# Fitting a nanobody to a KTSC domain-containing protein

The site on this KTSC domain-containing protein from Pseudomonadota poses a problem of mixed chemistry. Aromatic rings from helix and strand lie beside lysine, arginine and glutamine, so a binder has to cover nonpolar surface while accommodating charges and hydrogen-bonding groups.

Target sequence: MSKLSAINMQQIESSQIHSIGHDSVSNTLAIRFKSKGEPAALYHYKNVSADEYAAFSGAESIGSHFYRNIKADTDRYPFQRINEKKDDE

Starting nanobody (VHH) sequence: DVQLVESGGGLVQPGGSLRLSCAASGFIFSIYDMGWFRQAPGKEREFIGAIMVRSGSTYYAVSEKGRFTISRDNSKNTLYLQMNSLRPEDTAVYYCAAAKNPGGGPGDEGFDYWGQGTLVTVSS

A model of the two together, with the target as the first chain:
């Protein structure tokens, strides 16, 4: 039985975003945000095409691109926080 | 000193409406993203929705679709939450919050300043 693969993430330089990734099969943008300078919550945004991800990941400021183009448009890019709790204790 | 003070809470019957206010001071209100959260007894704090300072756009948790409306009045340094069609499960302490760095995530980890809360009780 196959498991769903986690989206591969690349670390970027941003005050608010730790790492980003994309799954072109599901058109899912993955963003791990920072909290107090440390990696924190992981979110998935749906309906982000490969072309949109290329514009996002290639932007001069990835954080500003997210804020202006993705964050507030929740009808087009619905999001969810990903539960990362592990069953390790 | 940043201060956020919620008001307008109280007892309301199911199906009723309330408008909550959040008076802000100690920062330039017109440049911070603002949001509303709530915490029912024994539960984790829950995101309701937010309003973005630059676009004026609002976004909401899916569970609150269509019942709650967020607005702001920059001339009064006040954030509002209009709640309609209230249900007993809406009983909670309601908090307003402000984001110092608006490019952060959409949940409570993206908000830096919080009010003391105002209690809303929905009961017949």
């Amino acid at each position: 039985m196959s498991k769903l693969s986690a989206i591969n993430m690349q670390q970027i330089e941003s005050s608010q975003i730790h790492s980003i990734g994309h799954d072109s099969v599901s058109n899912t943008l993955a963003i791990r945000f920072k909290s107090k300078g440390e990696p924190a919550a992981l979110y998935h945004y749906k309906n982000v095409s490969a072309d949109e991800y290329a514009a996002f990941s290639g932007a001069e400021s990835i954080g500003s691109h997210f804020y202006r183009n993705i964050k507030a448009d929740t009808d087009r890019y619905p999001f969810q926080r990903i539960n990362e709790k592990k069953d390790d204790e | 000193d940043v201060q956020l003070v919620e008001s307008g809470g109280g007892l309301v019957q199911p199906g009723g409406s309330l408008r909550l206010s959040c008076a802000a001071s100690g920062f330039i209100f017109s440049i911070y993203d603002m949001g509303w959260f709530r915490q029912a007894p024994g539960k984790e704090r829950e995101f309701i929705g937010a309003i973005m300072v630059r676009s004026g756009s609002t976004y909401y948790a899916v569970s609150e679709k269509g019942r709650f409306t967020i607005s702001r009045d920059n001339s009064k340094n006040t954030l509002y939450l209009q709640m309609n069609s209230l249900r007993p499960e809406d009983t909670a302490v309601y908090y307003c919050a402000a984001a110092k760095n608006p490019g952060g995530g959409p949940g409570d980890e993206g908000f830096d300043y919080w009010g003391q809360g105002t209690l809303v009780t929905v009961s017949s």

None of these binders has been made or assayed, and all structures and binding effects are predictions. Residues are numbered sequentially along each chain, without an antibody numbering scheme. Each round mutates the working design, meaning the best nanobody so far, and is judged against it.

## Round 1: Y32M/G105A/G107M

With Y32M/G105A/G107M, predicted affinity increases, and the variant becomes the working design. In CDR3, G105 only grazes target F33 and K71, whereas alanine rests against the target's strand aromatics F33 and Y43. G107M exchanges a backbone hydrogen bond to target Y43 for packing against Y43, F79 and R81. CDR1 position 32 has no steady contact before or after. Better coverage of the rings may explain the gain, but this round isolates no mutation.

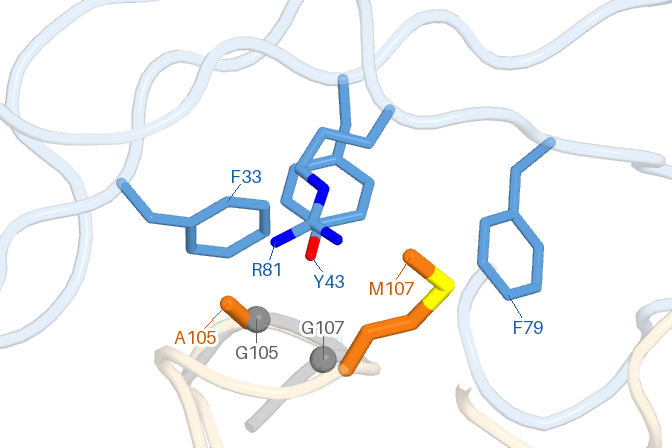
G107M and G105A, with old side chains in gray, new ones in orange and target F33, Y43, F79 and R81 in blue. Only one of the repeated predictions is pictured each time, with dashes for its possible hydrogen bonds; a bond that most other predictions lack is treated as absent in the text.

## Round 2: P106T/D108G/E109D

P106T/D108G/E109D is predicted to be very harmful. In the working design, P106 lies against target F33, Y43 and F79, both acids form salt bridges with target R81, and E109 hydrogen-bonds to target Y43. The variant cannot be placed reliably, plausibly because it loses a rigid nonpolar ring, drops one acid and shortens the other.

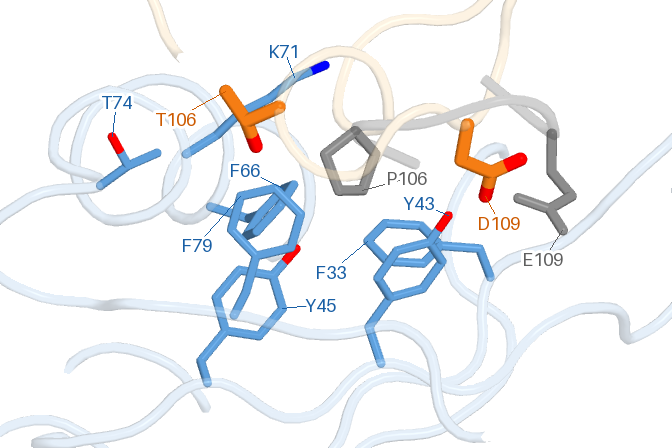
P106T and E109D, laid onto the earlier design's pose, near target F33, Y43 and F79.

## Round 3: F29S/N101K

F29S/N101K underperforms by a wide margin in silico. Neither residue at binder position 29 steadily touches the target, and K101 contacts target Q16 as asparagine does. Elsewhere, binder E109 loses contact with target A41. These small changes do not readily explain so large a drop.

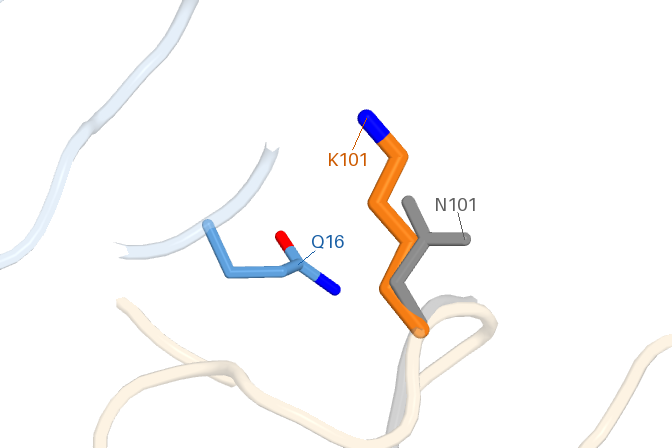
N101K beside target Q16.

## Round 4: K100T/G104T

K100T/G104T is expected to hurt considerably. Beforehand, binder K100 has no steady target contact, and the G104 backbone hydrogen-bonds to target K71. No dependable binding mode emerges afterward. Either β-branched threonine could reshape CDR3, and this round cannot separate their effects.

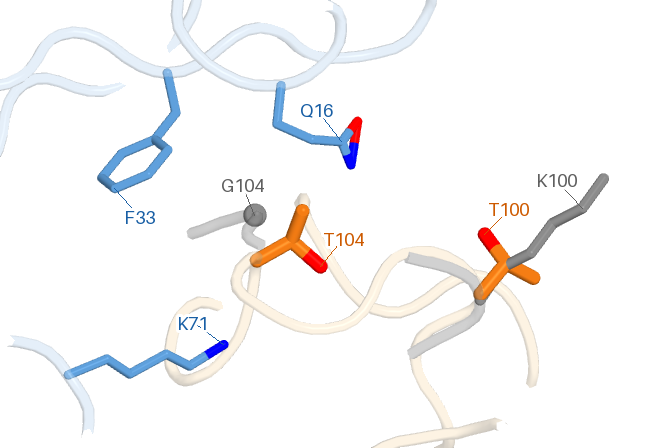
G104T and K100T, laid onto the earlier design's pose, with target Q16, F33 and K71.

## Round 5: R54A/Y59F/G103T

After R54A/Y59F/G103T, predicted affinity decreases sharply. In the working design's CDR2, R54 leans on target Y67, and Y59 on target K71, T74 and F79. Binder G103 skims target Q16, F33, G63, F66 and Y67. The variant's placement is uncertain. Threonine may crowd the enclosed position 103, although losing the arginine or the tyrosine hydroxyl could also matter.

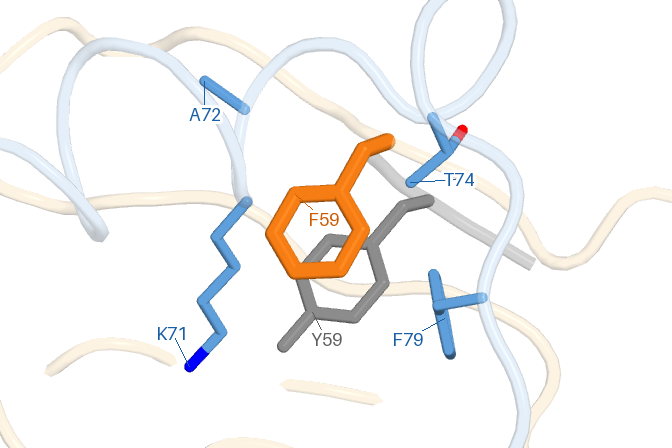
Y59F with target K71, A72, T74 and F79.

## Round 6: G103H/M107E

G103H/M107E is predicted to be severely harmful, and its complex cannot be modelled with confidence. Histidine adds a ring where glycine already brushes the target helix. Glutamate puts a charge where methionine lies against target Y43, F79 and R81. Crowding and the cost of desolvating an acid are both possible causes.

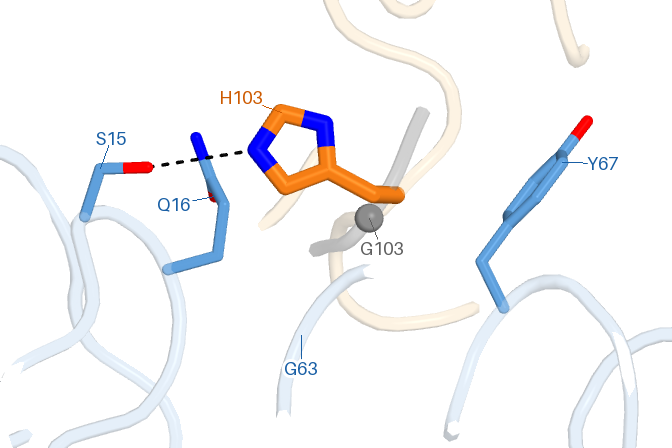
G103H with target S15, Q16, G63 and Y67.

## Round 7: D108Y

D108Y alone greatly underperforms in silico. The aspartate forms a salt bridge with target R81, which neutral tyrosine cannot do, and the variant has no reliable bound orientation. The cause may be the missing charge or the effect of a bulky ring on the loop.

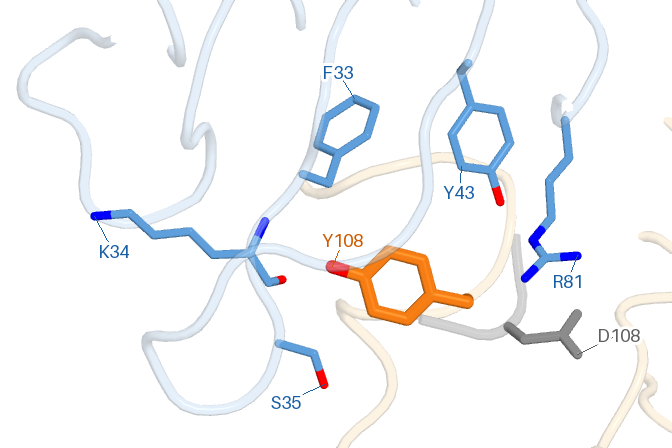
D108Y with target F33, K34, S35, Y43 and R81.

## Round 8: A105G

The reversion A105G is expected to hurt badly. It removes only the methyl group that meets target F33 and Y43, yet the modelled complex becomes uncertain. Alanine probably fills a small space against the rings while limiting loop flexibility, which suggests that it contributes to the gain in round 1.

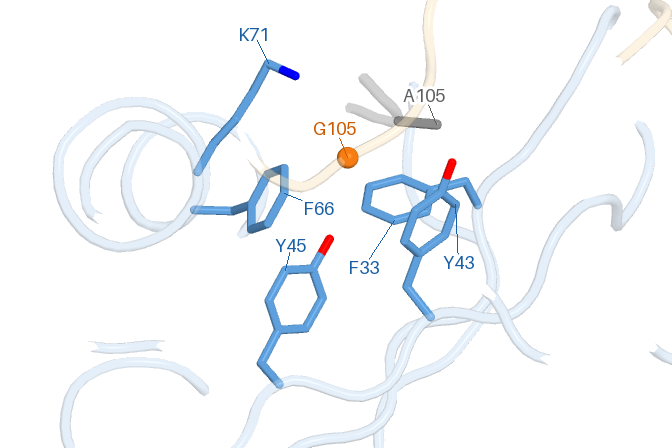
A105G with target F33, Y43, Y45, F66 and K71.

## Round 9: P102I

With P102I, predicted affinity decreases steeply. The proline sits against target Y67, and its backbone hydrogen-bonds to target K71. Isoleucine is also nonpolar but yields no trustworthy placement, suggesting that proline's shape or backbone constraint matters beyond its hydrophobicity.

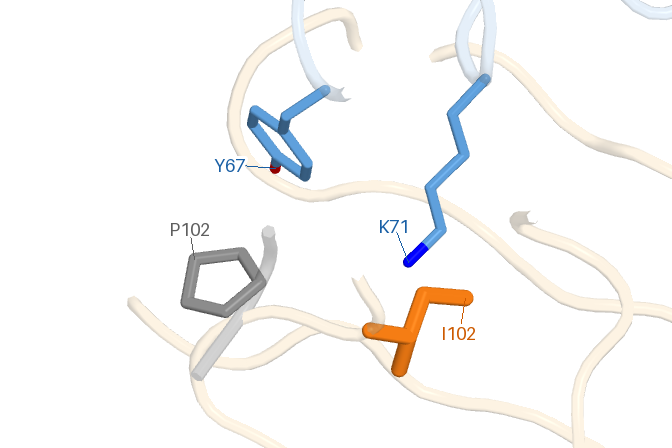
P102I, laid onto the earlier design's pose, with target Y67 and K71.

## Round 10: M52W/G104S/D108P

M52W/G104S/D108P is predicted to be highly harmful. Before mutation, M52 contacts target Y67 and A72, the G104 backbone bonds to target K71, and D108 pairs with target R81. The new contacts cannot be assigned reliably. Tryptophan may be too large against the helix, while serine and proline could redirect CDR3.

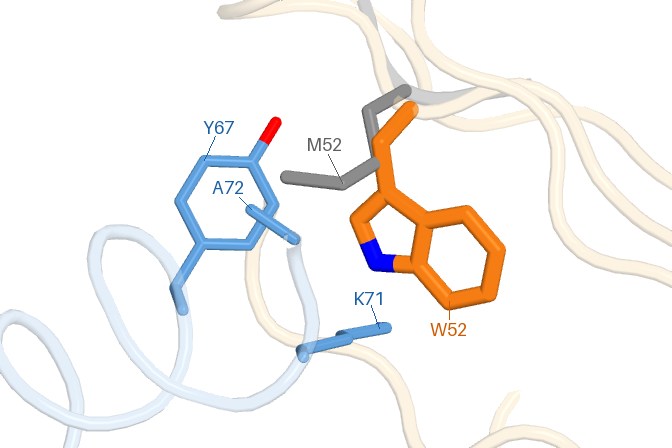
M52W, laid onto the earlier design's pose, with target Y67, K71 and A72.

## Round 11: A105P

A105P underperforms heavily in silico. Alanine fits against target F33 and Y43, whereas the proline variant finds no convincing binding mode. Proline removes a backbone NH and adds a constraining ring, which this stretch of loop may be unable to accommodate.

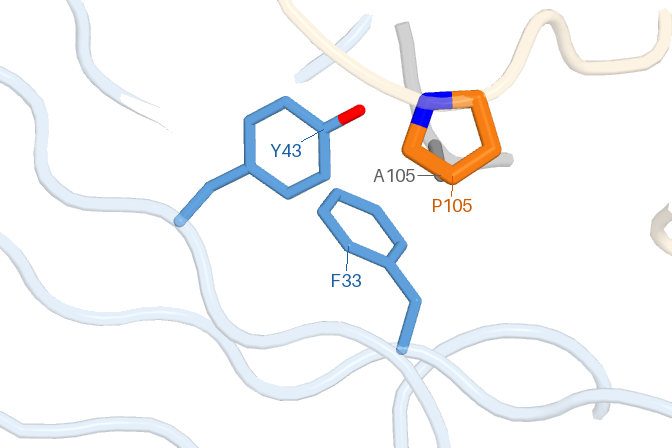
A105P beside target F33 and Y43.

## Round 12: F29S/G104T

F29S/G104T is predicted to be helpful, and both mutations enter the working design. T104 keeps the backbone hydrogen bond to target K71, adds a side-chain bond to it and contacts target Q16. Binder position 29 still has no steady contact, but the nearby M32 backbone now hydrogen-bonds to target Y67.

Threonine's hydroxyl and methyl plausibly suit this partly polar spot, though S29 may contribute indirectly. Both mutations appear in the losses of rounds 3 and 4, which casts suspicion on their partners there, N101K and K100T, unless S29 and T104 help only together.

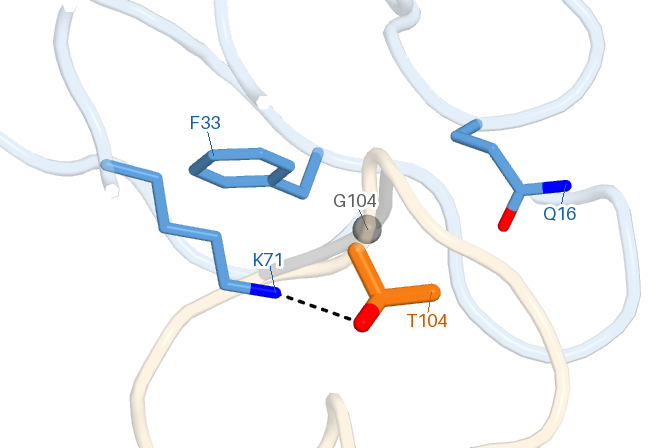
G104T with target Q16, F33 and K71.

## Round 13: A105F/P106D/E109V

For A105F/P106D/E109V, predicted affinity decreases greatly. Binder A105 and P106 normally cover the target's strand aromatics, while E109 bonds to target Y43 and R81. The variant has no dependable placement. Excess bulk at 105, a charge against the rings at 106 and the lost carboxylate at 109 could each be responsible.

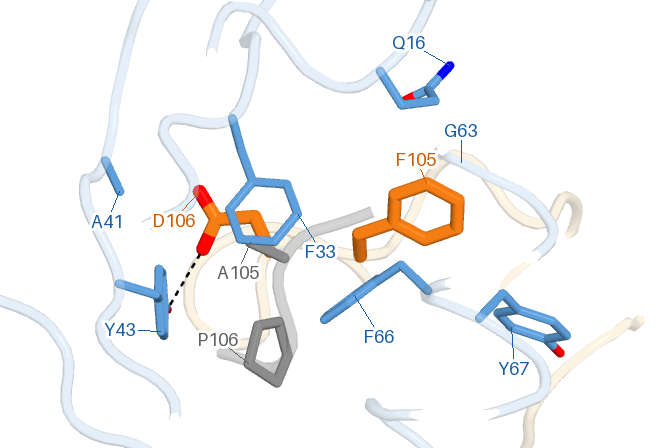
A105F and P106D with target residues including F33, Y43, F66 and Y67.

## Round 14: M32L/A105S

M32L/A105S is expected to hurt. L32 lacks methionine's backbone hydrogen bond to target Y67 and only brushes that residue. S105 preserves contact with target F33 and Y43 but brings a hydroxyl to a largely nonpolar surface. Either change could account for the decline.

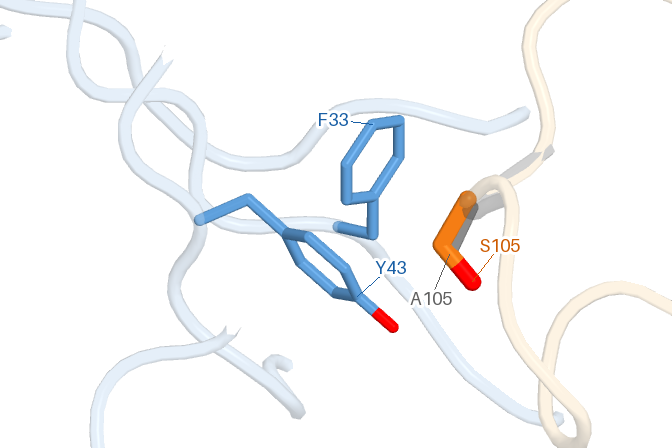
A105S beside target F33 and Y43.

## Round 15: S57I/A105L

S57I/A105L strongly underperforms in silico, leaving the bound arrangement unresolved. In the working design, S57 grazes target A72 and A105 meets target F33 and Y43. Leucine may overfill a space suited to alanine, consistent with the other replacements at 105, but a cost from I57 cannot be excluded.

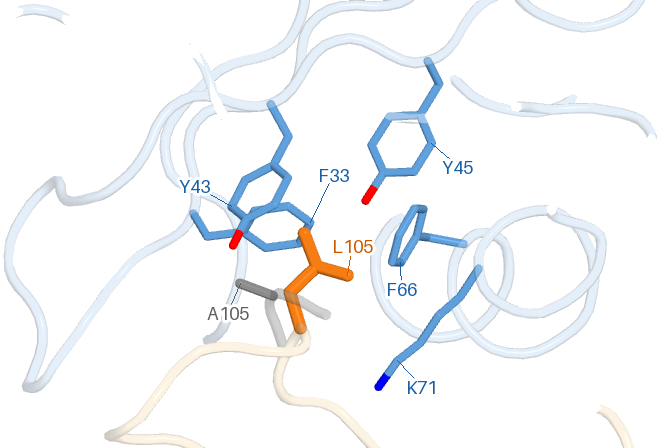
A105L with target F33, Y43, Y45, F66 and K71.

## Round 16: M107G

The reversion M107G outperforms the working design in silico and is carried forward. Methionine's packing against target Y43, F79 and R81 gives way to a glancing contact with Y43, and binder T104 loses its side-chain hydrogen bond to target K71. The contacts do not explain the gain, though glycine may let the loop turn with less strain. In hindsight, M107 may simply be a passenger in round 1.

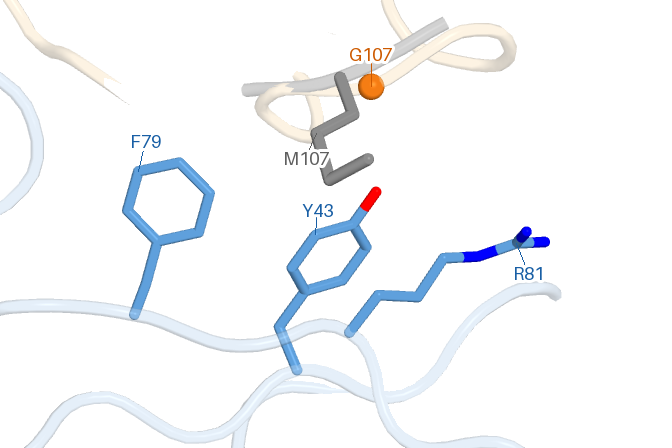
M107G with target Y43, F79 and R81.

## Round 17: M52Q/T104G

With M52Q/T104G, predicted affinity decreases. Q52 stays against target Y67 and A72 and hydrogen-bonds to the Y67 backbone, but loses methionine's contact with target K71. G104 retains its backbone bond to K71 and gives up target Q16. Binder Y59 gains contact with target A72, and binder G107 a backbone bond to target Y43. The lost packing may outweigh these additions.

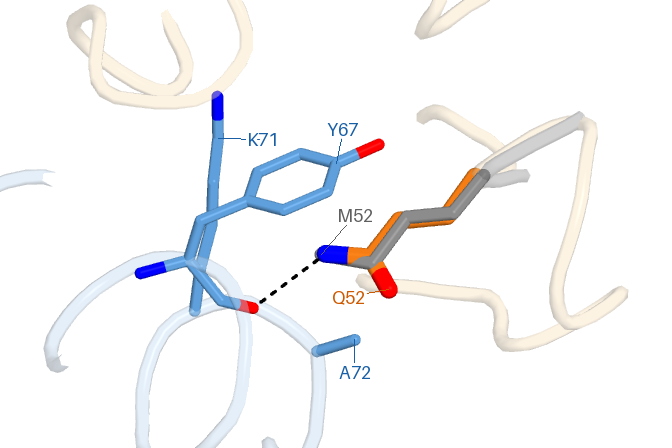
M52Q with target Y67, K71 and A72.

## Round 18: M52V/T104G/A105G

M52V/T104G/A105G is predicted to be very harmful. The shorter V52 scarcely reaches target Y67 and A72, G104 loses target Q16, and G105 only skims target F33 and K71. Binder P106 also loses its hold on F33. New contacts from binder Y59, G107 and E109 to target A72, Y43 and S35, respectively, apparently cannot offset thinner packing over both helix and strands.

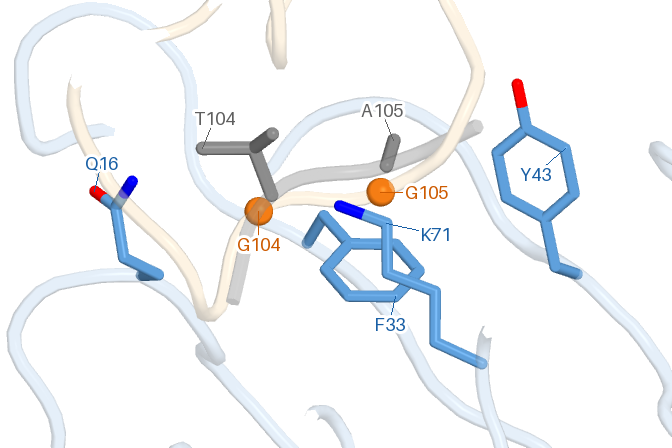
T104G and A105G with target Q16, F33, Y43 and K71.

## Round 19: G107Y

G107Y is expected to hurt substantially. Where glycine merely grazes target Y43, tyrosine makes a backbone hydrogen bond to it and lies against target Y43, F79 and R81. Binder T104 also regains its side-chain bond to target K71, and D108 its salt bridge to target R81. These richer contacts do not account for the loss. As in round 16, the loop may favor a conformation most accessible to glycine.

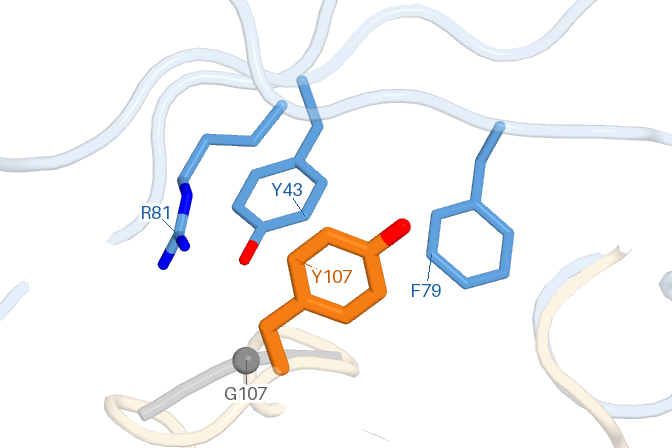
G107Y with target Y43, F79 and R81.

## The resulting design: F29S/Y32M/G104T/G105A

The best design overall comes from round 16, and it far outperforms the starting nanobody in silico. It carries F29S/Y32M/G104T/G105A, with position 107 back to glycine, and its interface is predicted with confidence.

Final sequence: DVQLVESGGGLVQPGGSLRLSCAASGFISSIMDMGWFRQAPGKEREFIGAIMVRSGSTYYAVSEKGRFTISRDNSKNTLYLQMNSLRPEDTAVYYCAAAKNPGTAPGDEGFDYWGQGTLVTVSS

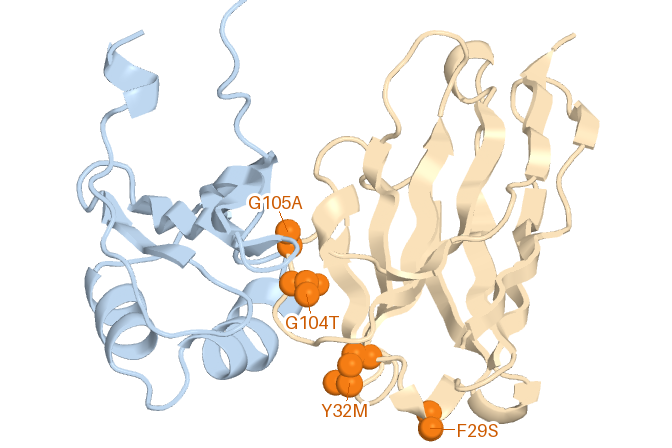
The whole final complex, with the target in pale blue, the binder in pale orange and side chains that differ from the start as orange spheres.

## What this target wants from a binder

Over the target's strands, the predictions favor compact nonpolar residues in CDR3. Binder A105 and P106 cover target F33 and Y43, while P106 and framework F47 meet target F79. Alanine is the best-supported choice at 105: glycine and proline each lower predicted affinity alone, and serine, leucine and phenylalanine appear only in losing combinations. Beside this patch, the models favor retaining binder E109, whose acid reaches target Y43 and R81.

Along the target's helix, the favored design surrounds Y67 with binder M32, D33, M52 and P102. Target K71 receives a salt bridge from binder D33, a backbone hydrogen bond from T104, and packing from M52 and Y59. Binder S57 meets target A72, and binder N101 and T104 meet target Q16. A flexible nonpolar side chain at 52 and threonine at 104 appear preferable, although neither is varied alone.

The predictions also favor keeping P102, G107 and D108, and less certainly G103. Because G107 and D108 make no firm contact in the final model, their value may lie in the shape of CDR3. The changes to avoid are added bulk at 105, 107 or 108 and loss of the proline at 102. At 107, larger side chains lower predicted affinity even while they add contacts.